The target was a bacterial protein containing DUF3795, a domain of unknown function, and the sequence studied may represent only one domain of that protein. The binder was a 113-residue nanobody. Both chains were numbered sequentially, without an antibody numbering scheme.

Target sequence: MDTGWLAACGLDCGPCEIRLAPADEVAARVVVDWFRSQGWLAEGEGMAQVLDRKMYCTGCLGSRETHWSADCWILTCCVDQRGHDNCAQCERFPCPRLVDWARQNEGYGAALARLQRLHAGSGMPPA

Starting nanobody: DVQLVESGGGLVQPGGSLRLSCAASESIAHLGPLAWYRQGPGEQRELVAVIFGLRSTVYADSVKGRFTISRDNAKNMVYLLMSNLRPEDTAVYYCNRDRDSPWGQGTQVTVSS

In silico complex, binder last:
Amino acid sequence: MDTGWLAACGLDCGPCEIRLAPADEVAARVVVDWFRSQGWLAEGEGMAQVLDRKMYCTGCLGSRETHWSADCWILTCCVDQRGHDNCAQCERFPCPRLVDWARQNEGYGAALARLQRLHAGSGMPPA
Amino acid sequence: DVQLVESGGGLVQPGGSLRLSCAASESIAHLGPLAWYRQGPGEQRELVAVIFGLRSTVYADSVKGRFTISRDNAKNMVYLLMSNLRPEDTAVYYCNRDRDSPWGQGTQVTVSS
Repeated sequence: MDTGWLAACGLDCGPCEIRLAPADEVAARVVVDWFRSQGWLAEGEGMAQVLDRKMYCTGCLGSRETHWSADCWILTCCVDQRGHDNCAQCERFPCPRLVDWARQNEGYGAALARLQRLHAGSGMPPA
Repeated sequence: DVQLVESGGGLVQPGGSLRLSCAASESIAHLGPLAWYRQGPGEQRELVAVIFGLRSTVYADSVKGRFTISRDNAKNMVYLLMSNLRPEDTAVYYCNRDRDSPWGQGTQVTVSS
């Protein structure tokens, strides 16, 4: 598993167009088209406005000013307070709060499962 | 899926103010953009305002300078402060993550003398 763009919560940000858009022209087109369809960019606006308005993401280990989630408690707990790269590195993994979060939708469930596989491979005992 | 419930609409005179509220069934702190849309009589649903990340906002031209979107992640609330209301602002207002997510019931705003 490539953990280079793994989010603190276990989401795989490697293929994320919102993260890729500043440096990848194909991702930029996808993002700009999507924002226009939502009304978040005007017809004549594009990546210049996306960059200026910080409508992109630099991942959980990047700047908080350019993080897609406005106030992510997982990021705060995992990265800022505990100094981990992701929750699979936490001695309390999988904590009840994270499990409850993962139940909100299928994507979050997949993120937890990804962390569970990573945790099992690390040799850390279950919590 | 998170559910968003709009409230705070009502009848108001031109030039008046209202604050709309959007209560979330789950934490909104992890969500990306949060937006208000509106649909006037016989019209398609249109963007009113969206808030990205920490503080980045985009407003429809028709409401710039009069409306303010904000979010309170601790209270799981999104707000739309509407000032200097005009009859053209009459619509059902919806809070949503994006146009592809399920819509709530909305809240009716009617601006009439």

The site combined helical residues of the target, including Trp34, Gln38 and Trp73, with loops bearing Trp40, Met55 and the stretch from His67 to Cys72. Initially, the nanobody's CDR1 met the target mainly around residues 68 to 74, while CDR2, CDR3 and part of the framework surrounded target Trp40. All structures were computer models, and every effect on binding was predicted by scoring them rather than measured. Each candidate was built from, and compared with, the best design so far, termed the reference.

The first candidate combined L54Y and S56V in CDR2 with D100Y in CDR3. In the binder, Leu54 had grazed target Arg64 and Ala70, Ser56 had hydrogen-bonded to the backbone of target Arg53, and Asp100 to target Gln38. Predicted binding was far weaker, and the candidate could not be placed reliably on the target. Replacing two polar hydrogen-bonding residues may have contributed, but the three effects could not be separated.

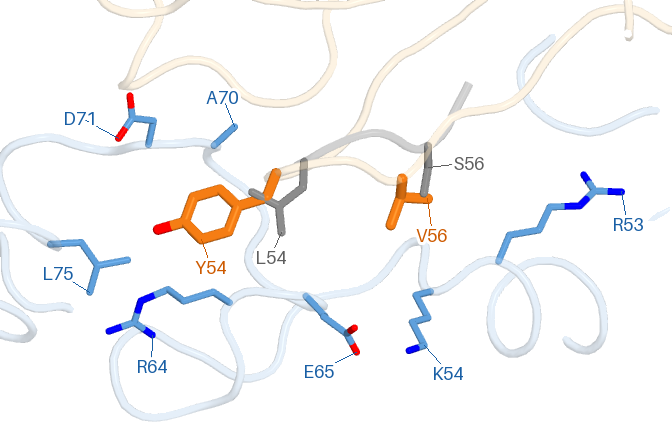
L54Y and S56V near target Arg53, Arg64 and Ala70, with old side chains in gray, new ones in orange and target residues in blue. Here and below, any dashes link polar atoms that lie close in one sampled model; the description keeps to bonds found in a majority of the models.

The substitution V58Y enlarged a CDR2 residue that lightly touched target Trp40 and Arg53. It was predicted to destabilize the complex severely. No dependable binding arrangement emerged, possibly because an aromatic ring needed more room than was available beside Trp40.

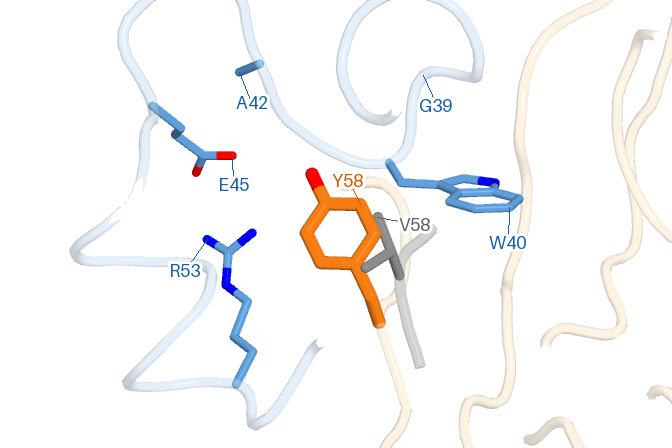
V58Y beside target Trp40 and Arg53.

In CDR3, D98Y replaced an aspartate that rested against target Trp40. This candidate was far inferior by the score, and its position on the target was uncertain. Tyrosine can pair well with tryptophan, but here the position may have depended on the size and charge of aspartate.

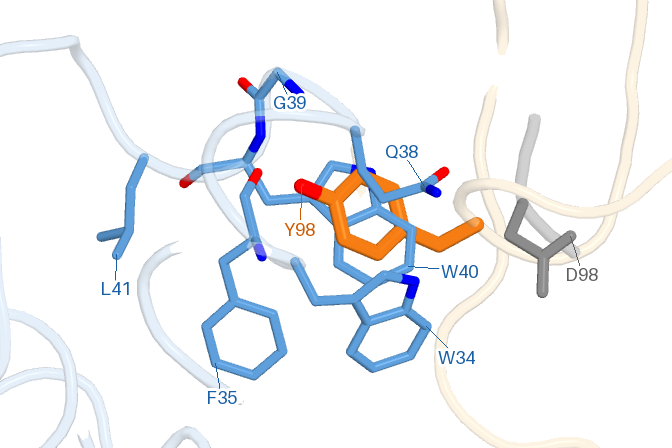
D98Y, overlaid on the earlier design's pose, near target Trp34, Gln38 and Trp40.

Three aromatic residues entered CDR1 together through E26H, L31Y and A35W. The original residues made only marginal contacts: Glu26 with target Gln104, Leu31 with target residues 68 to 70, and Ala35 with target Trp40. The combination was predicted to be highly damaging and yielded no trustworthy model of the complex. The added bulk may have crowded the interface or distorted the loop.

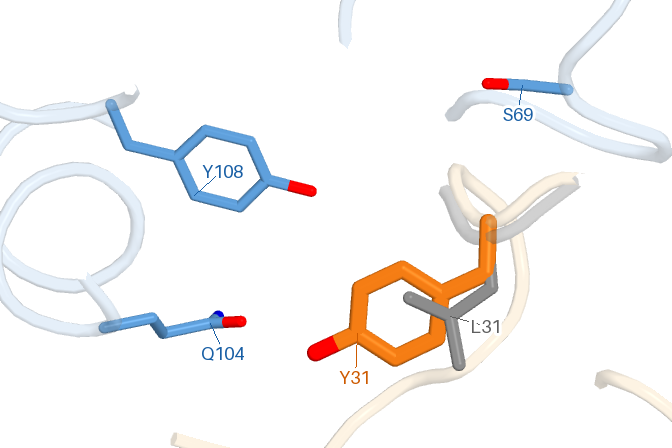
L31Y, overlaid on the earlier design's pose, near target Ser69, Gln104 and Tyr108.

G53K added a long, positively charged side chain to CDR2, where glycine had skirted target His67, Trp68 and Ala70. The substitution was predicted to impair binding greatly, leaving the nanobody without a well-defined placement. Lysine was perhaps too long, or its charge too costly to shield from water, so close to the target loop.

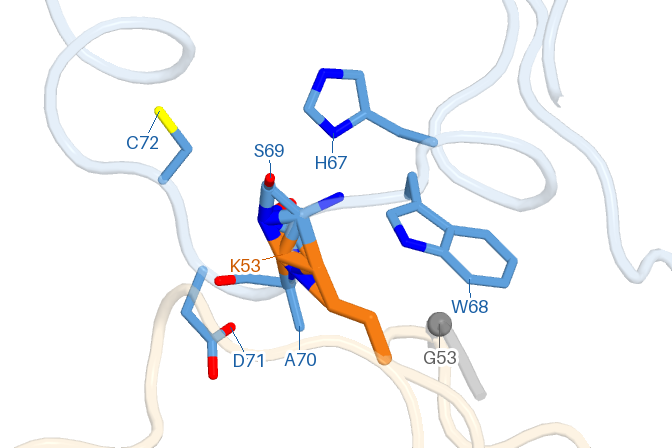
G53K beside the target loop from His67 to Cys72.

Another candidate carried G53S, V58T and D98N, altering the same glycine, the valine near target Trp40 and Arg53, and the aspartate against Trp40. Predicted binding was much weaker, with no reliable complex to inspect. These were modest changes in size, so polarity, charge or backbone preference might have mattered, although none of the three could be singled out.

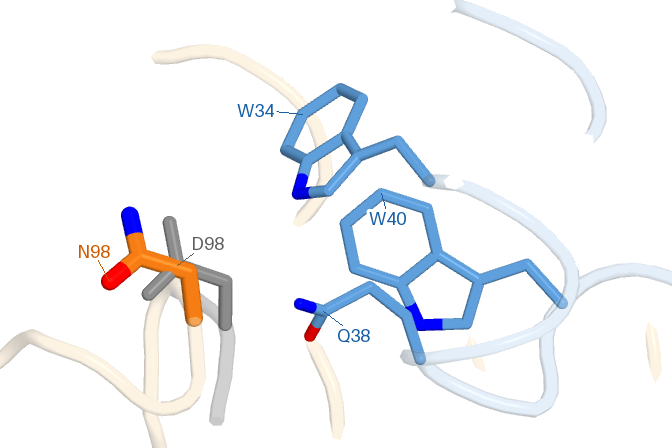
D98N, overlaid on the earlier design's pose, with target Trp34, Gln38 and Trp40.

V50E, L54A and S56D were then combined in CDR2. Binder Val50 had packed against target Trp40, Leu54 had lain at the margin near target Arg64 and Ala70, and Ser56 had bonded to the backbone of target Arg53. Together they were predicted to destabilize the complex markedly, and the binding mode was unresolved. Putting a carboxylate in place of the hydrophobic valine against Trp40 was one plausible cause.

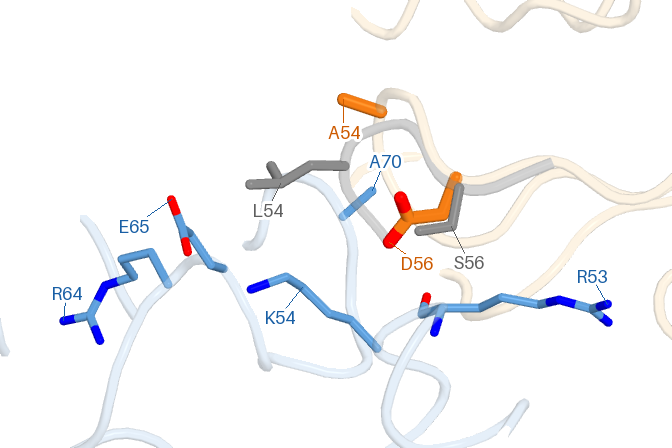
S56D and L54A, overlaid on the earlier design's pose, near target Arg53, Arg64 and Ala70.

The CDR1 substitution P33L exchanged a proline that contacted both Trp40 and Trp68 of the target. By the score, the result was far inferior, and it lacked a credible docked structure. Leucine preserved hydrophobicity, which suggested that proline's compact ring or its restraint of the backbone was what suited these tryptophans.

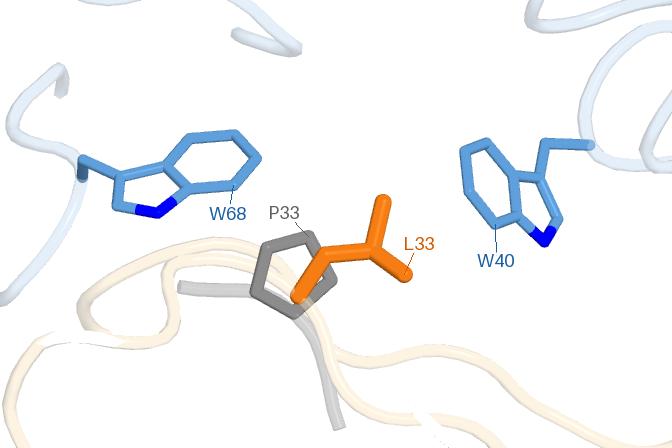
P33L with target Trp40 and Trp68.

L54T, V58T and D98E changed the leucine near target Arg64 and Ala70 and two binder residues bordering target Trp40. This set was predicted to impair binding severely, and its orientation on the target remained in doubt. Glutamate retained the charge at position 98 while lengthening the side chain, but the accompanying threonines prevented any conclusion about length alone.

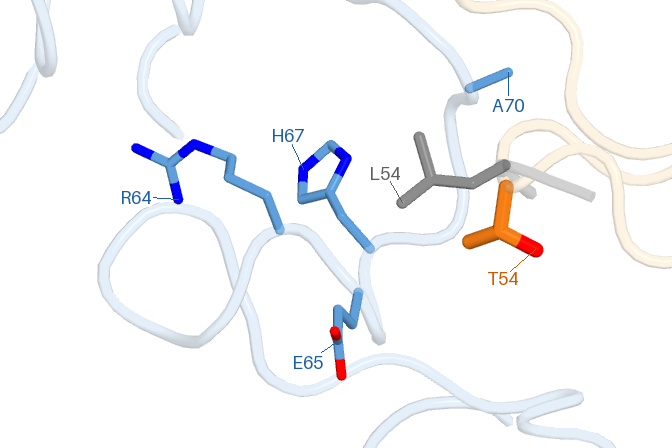
L54T, overlaid on the earlier design's pose, near target Arg64, Glu65 and Ala70.

A29S added a hydroxyl group in CDR1, where alanine had packed against target Asp71 and shared a backbone hydrogen bond with it. The substitution was predicted to improve binding, and the candidate became the reference. Ser29 paired its backbone with that of target Cys72 instead and also hydrogen-bonded to the backbone of target Trp73. Elsewhere, binder His30 gained contact with target Tyr108, while binder Asp98 and Asp100 both reached target Trp34. A small polar side chain apparently suited the exposed backbone here and may have helped the other loops settle.

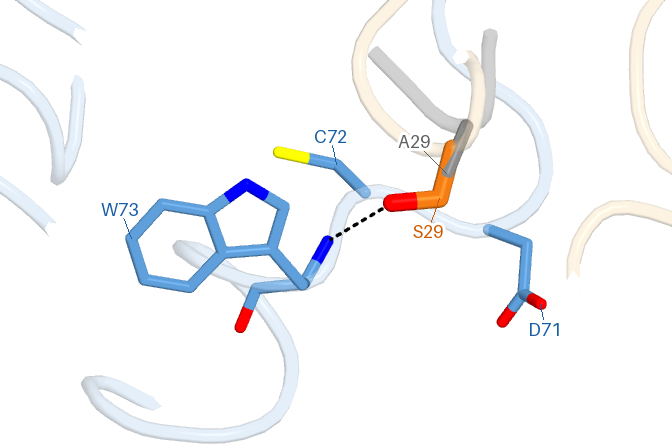
A29S beside target Asp71, Cys72 and Trp73.

With Ser29 retained, G53N, L54P and R99K were introduced together. Binder Gly53 had only brushed target His67, Trp68 and Ala70, and Leu54 had done likewise with Arg64, Glu65 and Ala70. Binder Arg99 had hydrogen-bonded to the backbone of target Ser37 and, through its own backbone, to Gln38, against which it also packed. Predicted binding was far stronger, and all three substitutions passed into the new reference.

Asn53 packed against target Ala70, Pro54 kept only a slight contact with target Glu65, and Lys99 preserved the arginine's interactions. Binder Gly32 gained a backbone hydrogen bond to target Ser69, although binder Glu26 lost its packing against Gln104 and Tyr37 its bond to the Gln38 backbone. Asparagine readily adopts backbone conformations typical of glycine, and proline restricts flexibility, so the pair may have shaped a favorable CDR2 turn. No individual contribution was isolated.

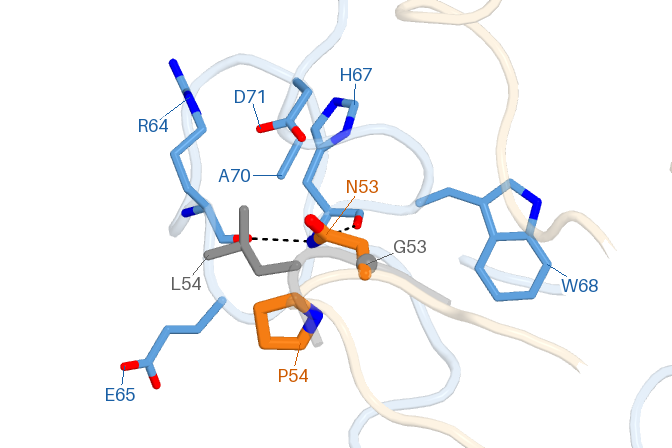
G53N and L54P near target Glu65, His67, Trp68 and Ala70.

CDR1 was next altered by S29Y, L31E and G32R. Binder Ser29 had bonded to the backbones of target Cys72 and Trp73, Leu31 had lightly touched target Trp68, Ser69 and Tyr108, and the Gly32 backbone had bonded to Ser69. The candidate was predicted to destabilize the complex considerably. Tyr29 merely grazed Trp73, and Arg32 no longer bonded to Ser69. The Glu31 backbone did bond to Ser69, and binder Arg55 formed a salt bridge with target Glu65, but contacts with target Trp34, Gln38 and Trp101 were lost. The larger residues probably disturbed the close fit of CDR1.

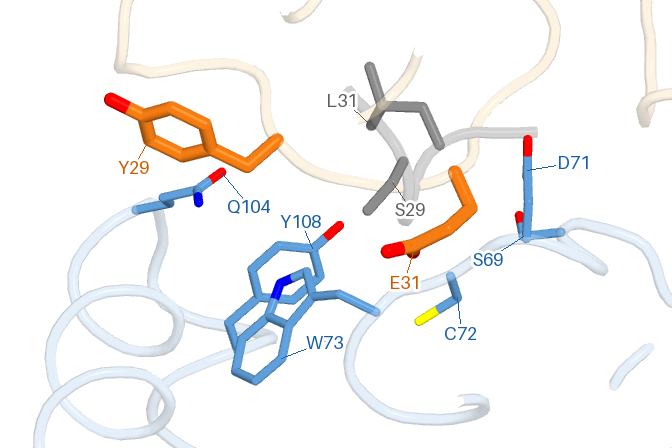
L31E and S29Y near target Ser69, Cys72, Trp73 and Tyr108.

E26D shortened an acidic CDR1 residue that made slight contact with target Gln104. This was predicted to be advantageous, and Asp26 was carried forward in the reference. It touched Gln104 just as lightly, while binder Asn53 gained packing against target Asp71 and binder Tyr37 lost a hydrogen bond to target Trp40. These contacts offered no clear explanation for the gain.

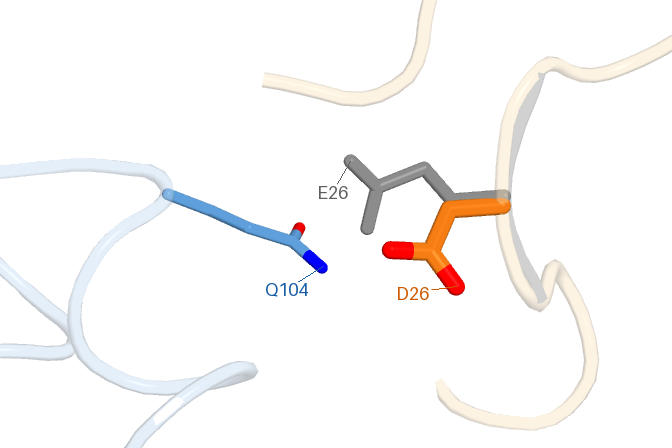
E26D near target Gln104.

At the neighboring position, S27V replaced a serine lying at the edge of target Trp73 and Arg97. The predicted effect was strongly damaging. Val27 packed against target Leu11, Gly107 and Tyr108, and binder Asp26 and His30 also found new partners, but the nanobody had shifted. Binder Asp1 lost its hydrogen bonds to target Gln104 and Asn105, and Ser29 lost its backbone pairing with Cys72. The new hydrophobic contacts seemingly failed to compensate for these polar anchors.

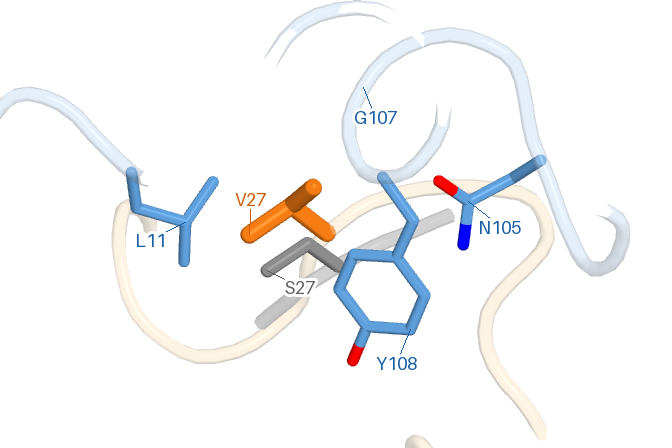
S27V near target Leu11, Gly107 and Tyr108, with the old binder overlaid on the new pose.

S29Q lengthened the polar residue that bonded to the backbones of target Cys72 and Trp73. It proved far inferior by the score. Gln29 kept the Cys72 pairing but packed against Trp73 without hydrogen-bonding to it. Although binder Tyr37 regained its bond to Trp40, His30 lost its backbone bond to target Ser69 and Asn53 its packing against Asp71. Polarity alone thus appeared insufficient at position 29, where a short side chain also seemed necessary.

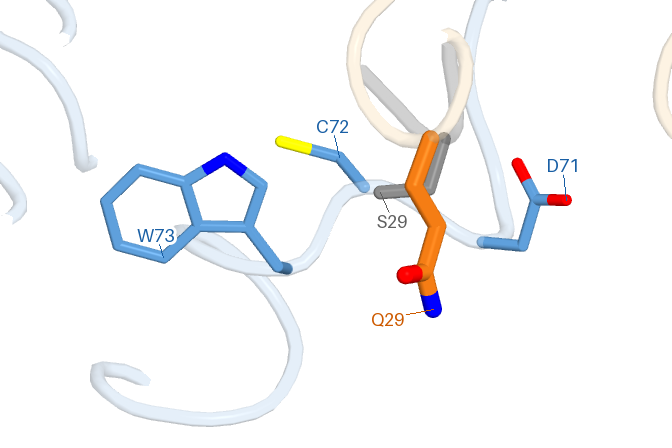
S29Q beside target Asp71, Cys72 and Trp73.

D98G removed the CDR3 side chain that by then packed against both Trp34 and Trp40 of the target. Predicted binding was substantially weaker. Gly98 made only glancing contact with Gln38 and Trp40, binder Tyr37 rearranged its hydrogen bonds, and binder Asp1 lost its bonds to Gln104 and Asn105. Since tyrosine had also fared poorly here, aspartate probably provided a fit that neither a bulky ring nor a flexible glycine could reproduce.

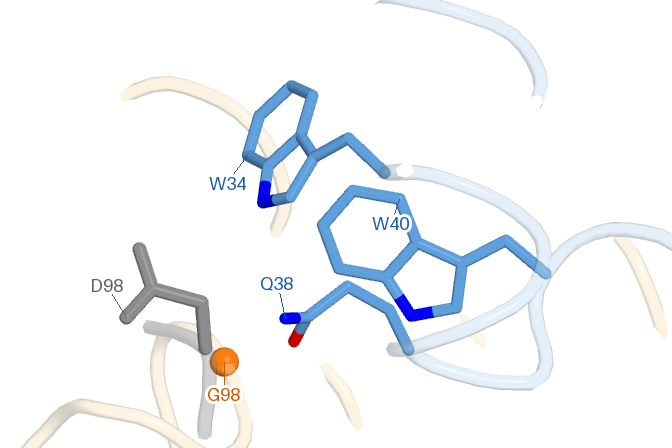
D98G with target Trp34, Gln38 and Trp40.

The best design overall was the reference carrying E26D, A29S, G53N, L54P and R99K. Its predicted binding was far stronger than that of the starting nanobody, and its interface was modelled with confidence.

Final nanobody: DVQLVESGGGLVQPGGSLRLSCAASDSISHLGPLAWYRQGPGEQRELVAVIFNPRSTVYADSVKGRFTISRDNAKNMVYLLMSNLRPEDTAVYYCNRDKDSPWGQGTQVTVSS

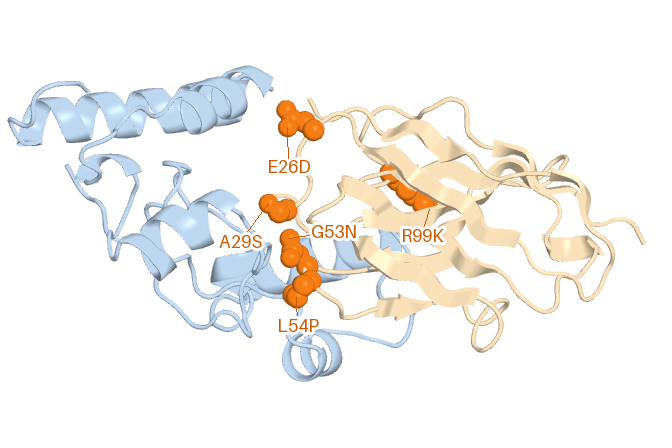
The whole final complex, with the target in pale blue, the binder in pale orange and side chains that differ from the start as orange spheres.

Taken together, the predictions favored a binder that enclosed target Trp40 with hydrophobic residues, namely Pro33, Leu47, Val50, Phe52 and Val58, with Pro33 and Phe52 also covering target Trp68. In CDR3, they favored aspartate at position 98 against target Trp34 and Trp40, supported by hydrogen bonds from binder Tyr37, Lys99 and Asp100 to target Trp34, Ser37 and Gln38. The target stretch from Ser69 to Trp73 was best matched by polar contacts: a short hydroxyl side chain at binder position 29, backbone bonds from positions 30 to 32, and asparagines at 53 and 73. Asn53 was favored as part of a set with Pro54 and Lys99. Binder His30 packed against target Cys72, Trp101 and Tyr108, Asp1 bonded to target Gln104 and Asn105, and aspartate was preferred to glutamate at position 26. The predictions argued against large side chains at positions 29 and 58, lysine at 53, valine at 27, and replacement of Pro33 or Asp98. They rewarded a close fit that preserved the backbone hydrogen bonds over added bulk.